User: The target is a DUF4440 domain-containing protein from Erythrobacteraceae.

Target sequence: MQSYNAGDAEAAARHYAPDAFVFIPGQELRTGRDEIRANISRFMADPNFALAYENERLDVAASNDLAYSRGLLTVSYTDPATDAVRTIQSHYLLVMRRDPNDGWQVVQDISF

Starting minibinder sequence: MRRRRRRDYRLKARPPDGTITIYYLDEDTGEITAKRISRANPNPEPEILDKDSLEYNLYFFRFELLILAQQ

Folding the sequences together gives this model.
């Protein structure tokens, strides 16, 4: 038996810069890889958690070191109050920065 | 008990100019291909993304989250 899920959350968290922020309305601001990994692990534990993205805009600075992606986000999750699946449609803004050593990383991950 | 299924994972981009790009992940290699569909090119050749590019890194990140969300 493999400890597959713990490794996957750690790998996904490495896409974030060490100084990254995750902002979700109604939740505490998450900063840094430890808090972000914990949040990834939490939604992995919910069998009803699902994400769908549709990119509407992707722009990169002429300096090739800063970019953003904006679009639509659909999230499904288990409502802890009712145990029913809830689905929310929202918008996202993802800001990425290119690090000379580590490549492109997410620095802002904002839902609205 | 549970049946394991290989899933074909797809993501798309739909900018206002009417172009649709569909991205496919090869889970075994980490390779991402893109089909860029437009009225001028409705049957495009698949394009392999450069792993150092912004586009590859953005969509690989999204594919990872998508796969984790479906486990």
């Amino acid at each position: 038996m493999q400890s597959y899920n713990a490794g996957d959350a750690e790998a996904a968290a490495r896409h974030y810069a060490p100084d990254a922020f995750v902002f979700i309305p109604g939740q505490e601001l998450r900063t840094g890889r430890d808090e972000i990994r914990a949040n990834i692990s939490r939604f992995m534990a919910d069998p009803n958690f699902a994400l769908a993205y549709e990119n509407e805009r992707l722009d990169v600075a002429a300096s090739n070191d800063l970019a953003y992606s904006r679009g639509l986000l659909t999230v499904s999750y288990t409502d802890p109050a009712t145990d029913a699946v809830r689905t929310i449609q929202s918008h996202y803004l993802l800001v990425m920065r290119r690090d000379p050593n580590d490549g492109w990383q997410v620095v802002q991950d904002i839902s609205f | 008990m549970r049946r394991r299924r290989r899933r074909d994972y797809r993501l798309k981009a739909r900018p206002p100019d009417g172009t649709i790009t569909i991205y496919y992940l090869d889970e075994d290699t980490g390779e991402i291909t893109a089909k860029r569909i437009s009225r001028a090119n409705p049957n495009p050749e698949p394009e392999i993304l450069d792993k150092d590019s912004l586009e590859y890194n953005l969509y690989f990140f999204r594919f990872e989250l998508l796969i984790l969300a479906q486990q």

Advisor: All structures and outcomes discussed here are computed predictions, with no experimental measurement behind them.

User: What happens with F61H and R62A in the binder? F61 rests against target H15, Y16, L94 and V106, while R62 lies against Y53 and Y92 and hydrogen bonds to S69 and Y92.

Advisor: This mutant is predicted to weaken binding and cannot be reliably placed on the target. Histidine may be too polar for the largely hydrophobic surroundings of F61, and alanine cannot make the arginine's hydrogen bonds. Either could be responsible.

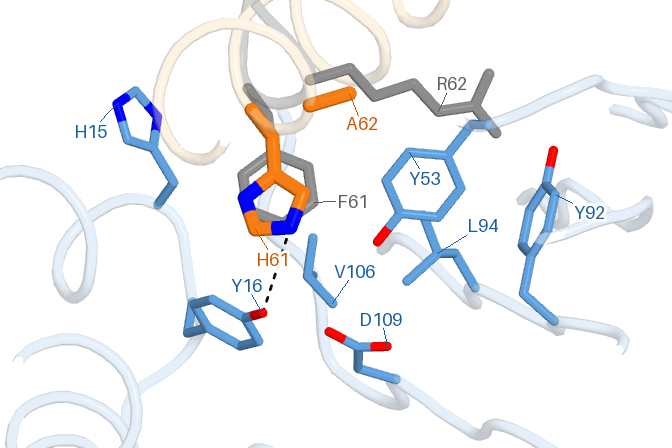
F61H and R62A near target H15, Y16, Y53, Y92, L94 and V106, with old side chains gray, new ones orange and target residues blue. In every panel, a dashed line is a polar contact in that particular model; a bond that most other predictions lack is treated as absent in the text.

User: How about P16G with D52V? Both are in binder loops, where P16 grazes target E56 and D52 grazes W104.

Advisor: The pair is predicted to destabilize the complex, and its binding position is uncertain. Such light contacts explain little, though exchanging rigid proline for flexible glycine might loosen the loop.

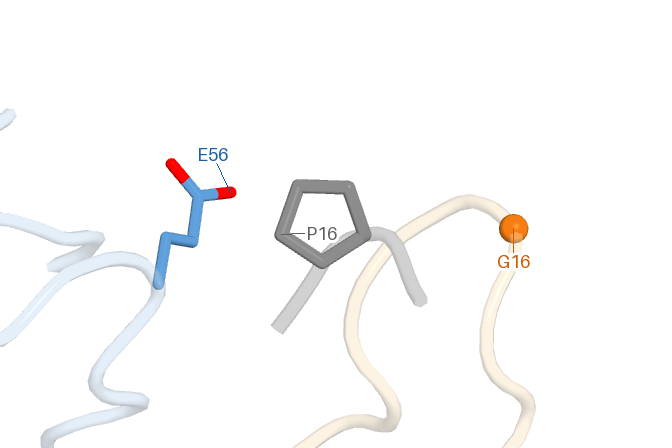
P16G beside target E56, with the mutant laid onto the earlier design's pose.

User: On the binder helix, E64 hydrogen bonds to target H15, and L65 just reaches A12, F43, L51 and Y53. What do E64K and L65V do?

Advisor: They are predicted to weaken binding, with no dependable pose. Reversing the charge may cost the bond to H15, and valine is shorter and less suited to a helix than leucine. Their effects cannot be separated.

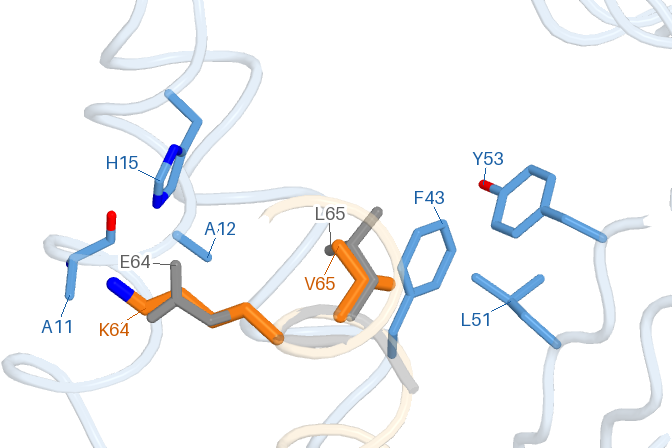
E64K and L65V near target A12, H15, F43, L51 and Y53.

User: And A69L? This binder alanine sits against target F49.

Advisor: Predicted binding is essentially unchanged. Leucine keeps F49 and also reaches target F43, A50 and L51, so there seems to be room here, but filling it brings no clear benefit. The starting sequence remains the working design.

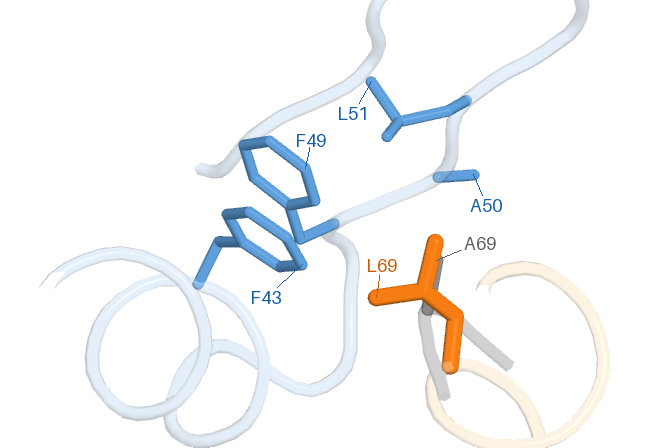
A69L beside target F43, F49, A50 and L51.

User: What about A13V with L68F? A13, on the binder strand, touches target N55, and L68, on the helix, touches D8 and M44.

Advisor: Together they are predicted to destabilize the complex, leaving the binder's placement in doubt. Both add bulk. The ring may fit poorly near M44, or valine may be an unsuitable neighbor for polar N55.

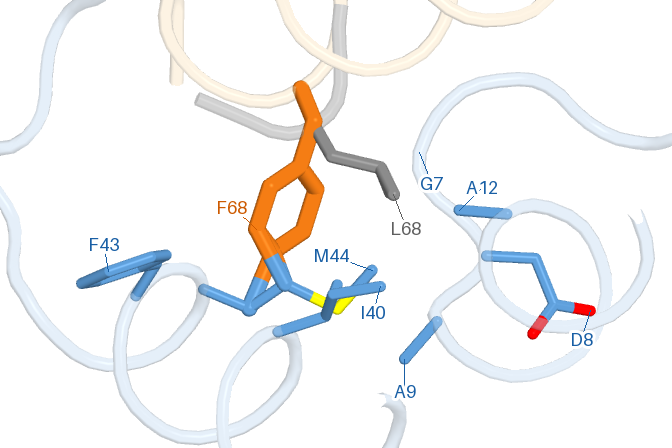
L68F near target G7, D8, A12 and M44.

User: Consider P16L and S53A. Binder P16 has only a glancing contact with target E56, as S53 does with W104.

Advisor: The mutant is predicted to weaken binding, and no trustworthy pose emerges. The contacts offer little explanation. Proline may shape its loop and serine may help start the adjoining helix, but neither idea is tested alone.

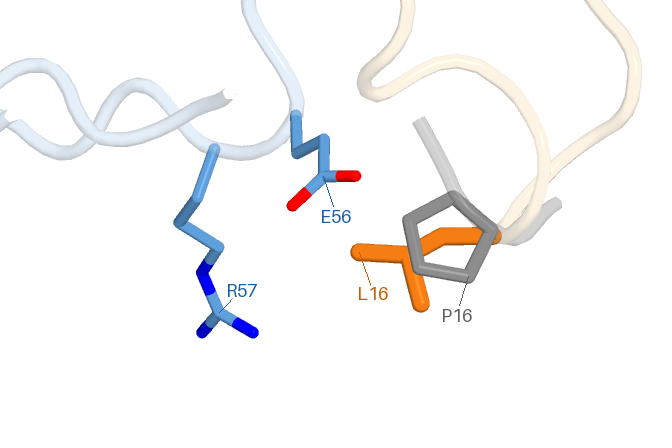
P16L near target E56 and R57, with the mutant laid onto the earlier design's pose.

User: What of F61L with L66F? Binder F61 meets target H15, Y16, L94 and V106, and L66 brushes L51.

Advisor: This combination is predicted to destabilize the complex, and how it would dock is unclear. Leucine is hydrophobic but may not cover the site as the flat phenyl ring does. The added ring at position 66 could also be at fault.

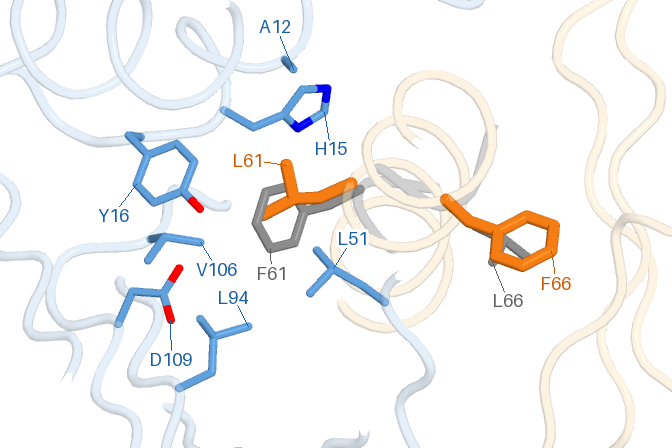
F61L and L66F near target H15, Y16, L51, L94 and V106.

User: Binder R14 forms a salt bridge with target E54 and a backbone hydrogen bond with N55. Binder L58 nestles against the target's own L58, S69 and M96. How do R14T and L58I fare?

Advisor: They are predicted to weaken binding, without a reliable pose. Threonine cannot form the salt bridge, while isoleucine branches close to the backbone and may fit the helix or the target surface less well than leucine.

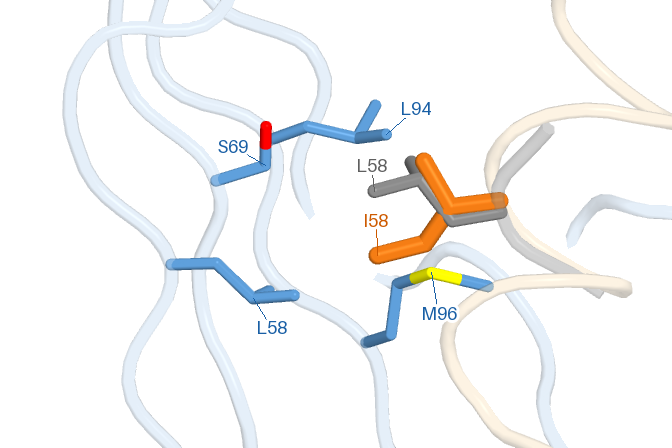
Binder L58I beside target L58, S69, L94 and M96.

User: Suppose the binder takes A13T and R14Q, where A13 touches target N55 and R14 bonds with E54 and N55?

Advisor: Little change in binding is predicted, and the mutations are not kept. T13 still touches N55, while Q14 only skims E54 and N55. The salt bridge therefore seems dispensable, unless threonine compensates for its loss.

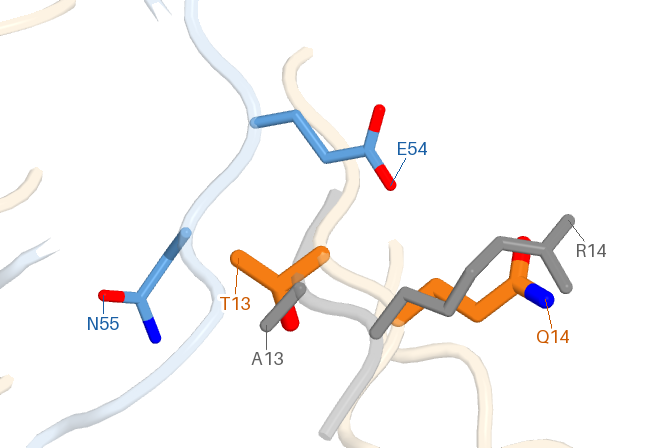
A13T and R14Q beside target E54 and N55.

User: And A13D with F61Y? Again, binder A13 adjoins target N55, and F61 contacts H15, Y16, L94 and V106.

Advisor: These are predicted to destabilize the complex, and the pose is uncertain. Tyrosine keeps the ring but may force a hydroxyl into a close-fitting site. Aspartate could also be unfavorable near the acidic target residues E54 and E56.

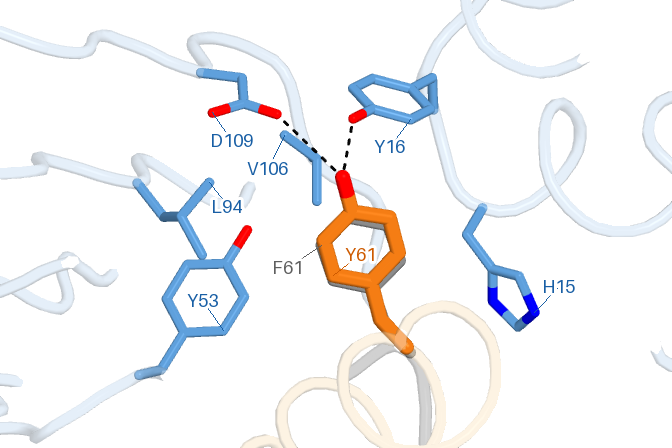
F61Y near target H15, Y16, L94, V106 and D109.

User: What does L11I do? This binder strand residue makes only faint contact with target Y53.

Advisor: It is predicted to strengthen binding, so L11I enters the working design. I11 is still only lightly in touch with Y53, while binder A69 gains contact with target L51. Isoleucine's branched side chain favors strands, so the benefit may come from a steadier binder backbone.

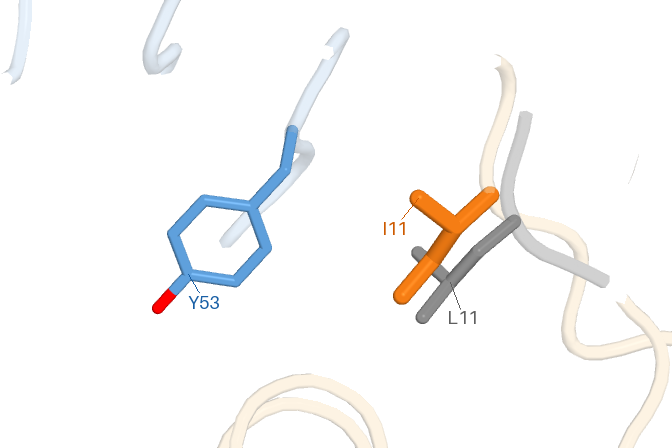
L11I beside target Y53.

User: Now take L54A and R62Q on the helix. In the working design, L54 lies against target L58, V60, A67, M96 and W104, and R62 against Y53, Y92 and L94.

Advisor: The pair is predicted to stabilize the complex, and both join the working design. A54 retains V60 and W104, while Q62 touches Y53 and hydrogen bonds to N55 and Y92. Binder D52 gains a backbone hydrogen bond to target W104, E55 meets target L58, and Y59 meets N55. Binder I67 and A69 lose contact with target Y4 and L51, respectively.

Smaller side chains may let the helix settle differently against the target's strands, though neither mutation can take the credit alone.

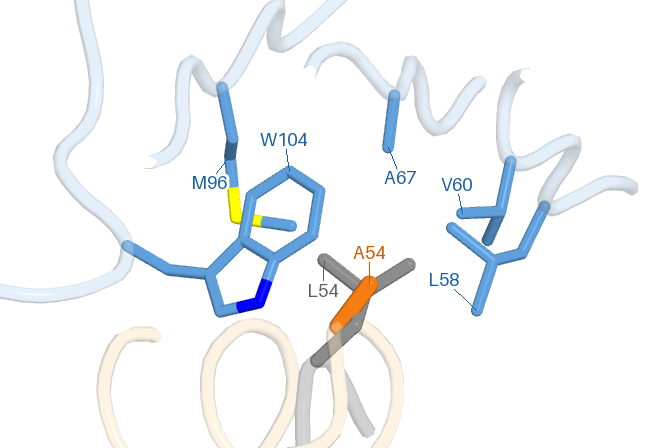
L54A near target L58, V60, A67, M96 and W104.

User: What about D28W and Q71V? Neither binder residue is in steady contact with the target.

Advisor: They are predicted to weaken binding sharply. The binder shifts, and its E64 loses contact with target H15. W28 finds no lasting partner, and V71 only grazes target Q2. Making exposed polar positions hydrophobic might disturb the fold or its placement, but the contacts do not account for so large an effect.

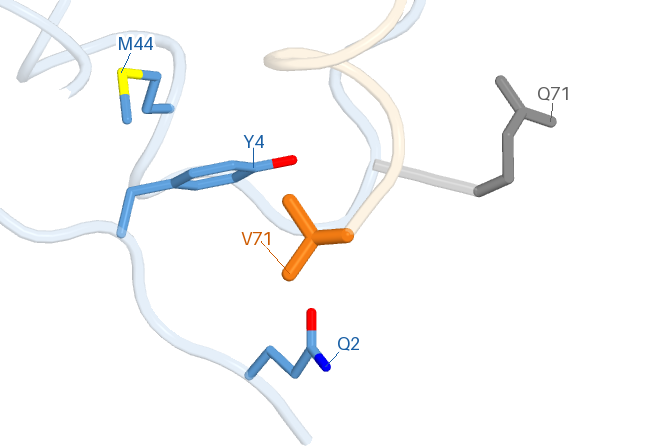
Q71V near target Q2, Y4 and M44, with the old binder laid onto the new pose.

User: How do N57E and F61H turn out? Binder N57 leans on target W104, and F61 on H15, Y16, L94 and V106.

Advisor: This mutant is predicted to destabilize the complex severely. E57 keeps W104 and adds a hydrogen bond to H15, but H61 holds on to only Y16. The lost hydrophobic packing is the likely cause, consistent with the other F61 mutants, although the new charge may contribute.

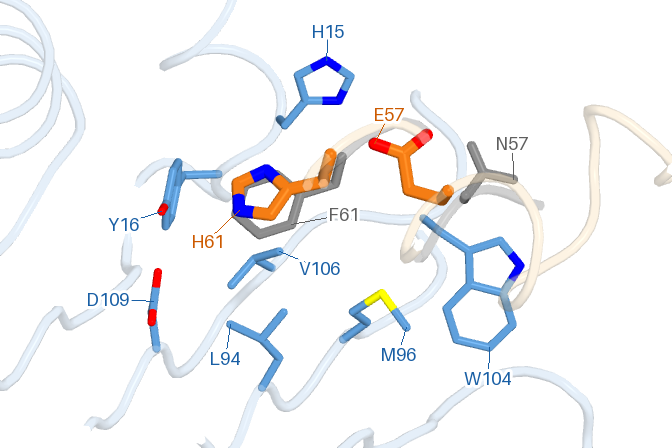
N57E and F61H near target H15, Y16, L94, W104 and V106.

User: And L68W alone, at the binder leucine that touches target D8 and M44?

Advisor: It is predicted to weaken binding. Tryptophan keeps M44 and reaches A6, G7 and A12, but loses D8. Despite its wider reach, the large ring probably fits this spot less well than leucine, which would also agree with the L68F mutant.

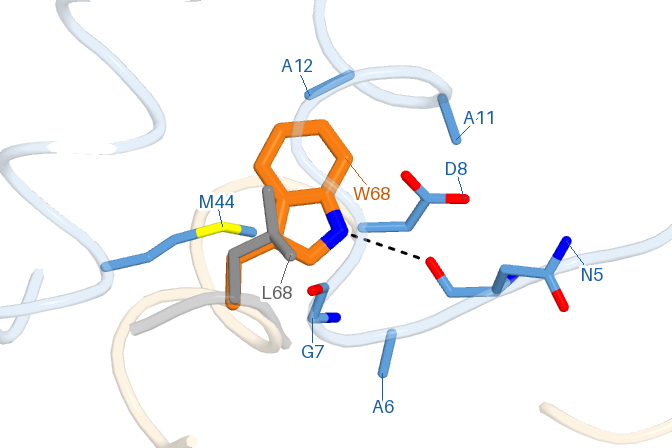
L68W near target A6, G7, D8, A12 and M44.

User: What happens with I11W and P15I? Binder I11 now rests on target Y53, and P15 is just within reach of E56.

Advisor: The mutations are predicted to destabilize the complex greatly. W11 still meets Y53 and I15 still brushes E56, so the contacts do not explain it. A bulky ring on the strand or the loss of proline might distort this part of the binder.

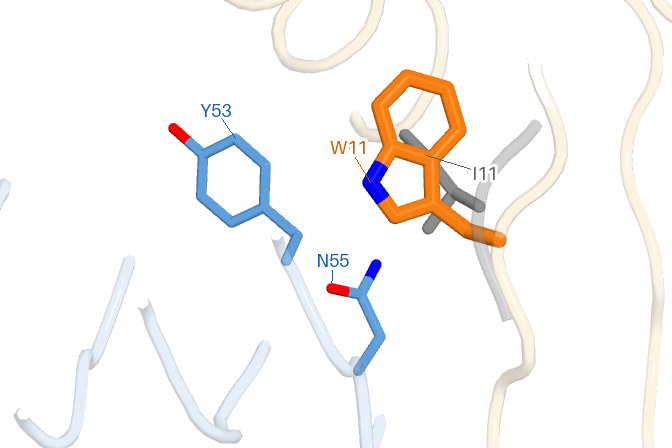
I11W beside target Y53 and N55.

User: How about R4L, at a binder loop position with no lasting target contact?

Advisor: It is predicted to leave binding about the same and is not carried forward. L4 also has no steady partner, which probably explains the indifference.

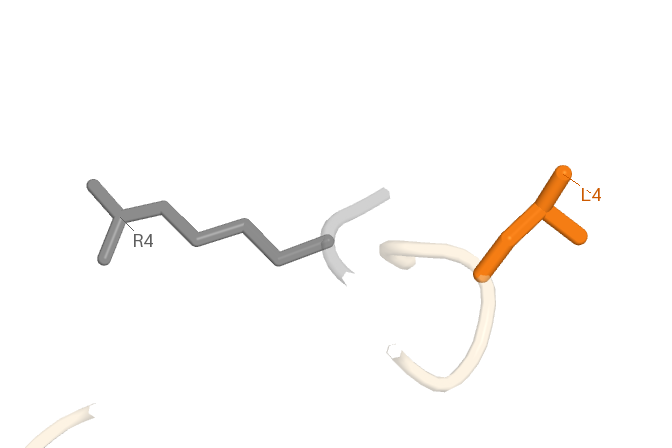
R4L, with the old binder laid onto the new pose and no target residue close enough to draw.

User: What do A13S and Y59F do? Binder A13 and Y59 both touch target N55, and Y59 also hydrogen bonds to it.

Advisor: They are predicted to strengthen binding, and both enter the working design. S13 touches N55 and hydrogen bonds to it, while F59 lies against target N55 and L58. Binder L58 gains contact with target L94, F61 with M96, and Q62 with Y92, although Q62 loses its hydrogen bond to N55.

Serine may take over as the polar partner of N55, freeing the ring to pack more closely. The individual contributions remain unknown.

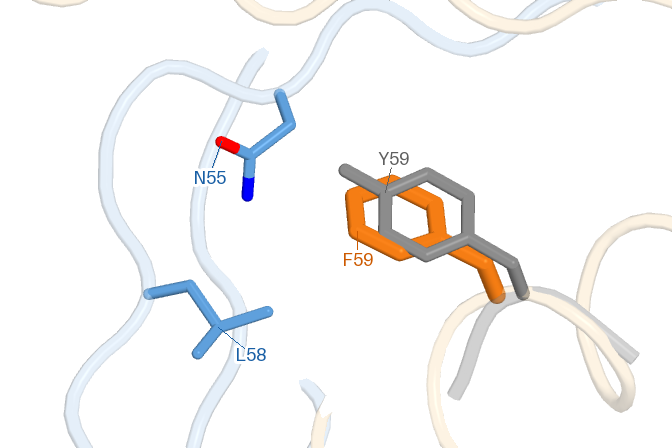
Y59F beside target N55 and L58.

User: Which design is best overall?

Advisor: The one carrying L11I, A13S, L54A, Y59F and R62Q. Together they are predicted to strengthen binding greatly over the start, and the interface is modelled with confidence.

Final sequence: MRRRRRRDYRIKSRPPDGTITIYYLDEDTGEITAKRISRANPNPEPEILDKDSAEYNLFFFQFELLILAQQ

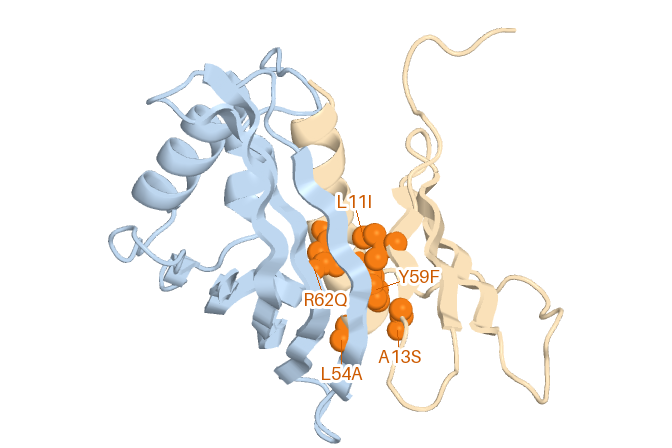
The whole final complex, with the target pale blue, the binder pale orange and side chains that differ from the start as orange spheres.

User: So what does this target want from a binder?

Advisor: The predictions favor a helix with a closely fitted hydrophobic face. Binder F61 covers target H15, Y16, L94, M96 and V106, and binder L58 meets target L58, S69, L94 and M96. F59 adds packing against target N55 and L58, F60 against H15, and L68 against M44. Small A54 beside target V60 and W104 and neutral, polar Q62 beside Y53 and Y92 are favored as a pair.

They also favor a strand running along target N55, with backbone hydrogen bonds from binder K12 and R14, a small hydrogen-bonding serine at 13, and branched isoleucine at 11. The salt bridge from R14 to target E54 persists but may be optional.

The predictions argue against tryptophan at binder position 68 and against replacing F61, P15 or P16, although those replacements always came with other mutations. The same caveat applies to making D28 and Q71 hydrophobic. Extra contact alone, as with A69L and L68W, brings no predicted gain, so fit appears to matter more than size.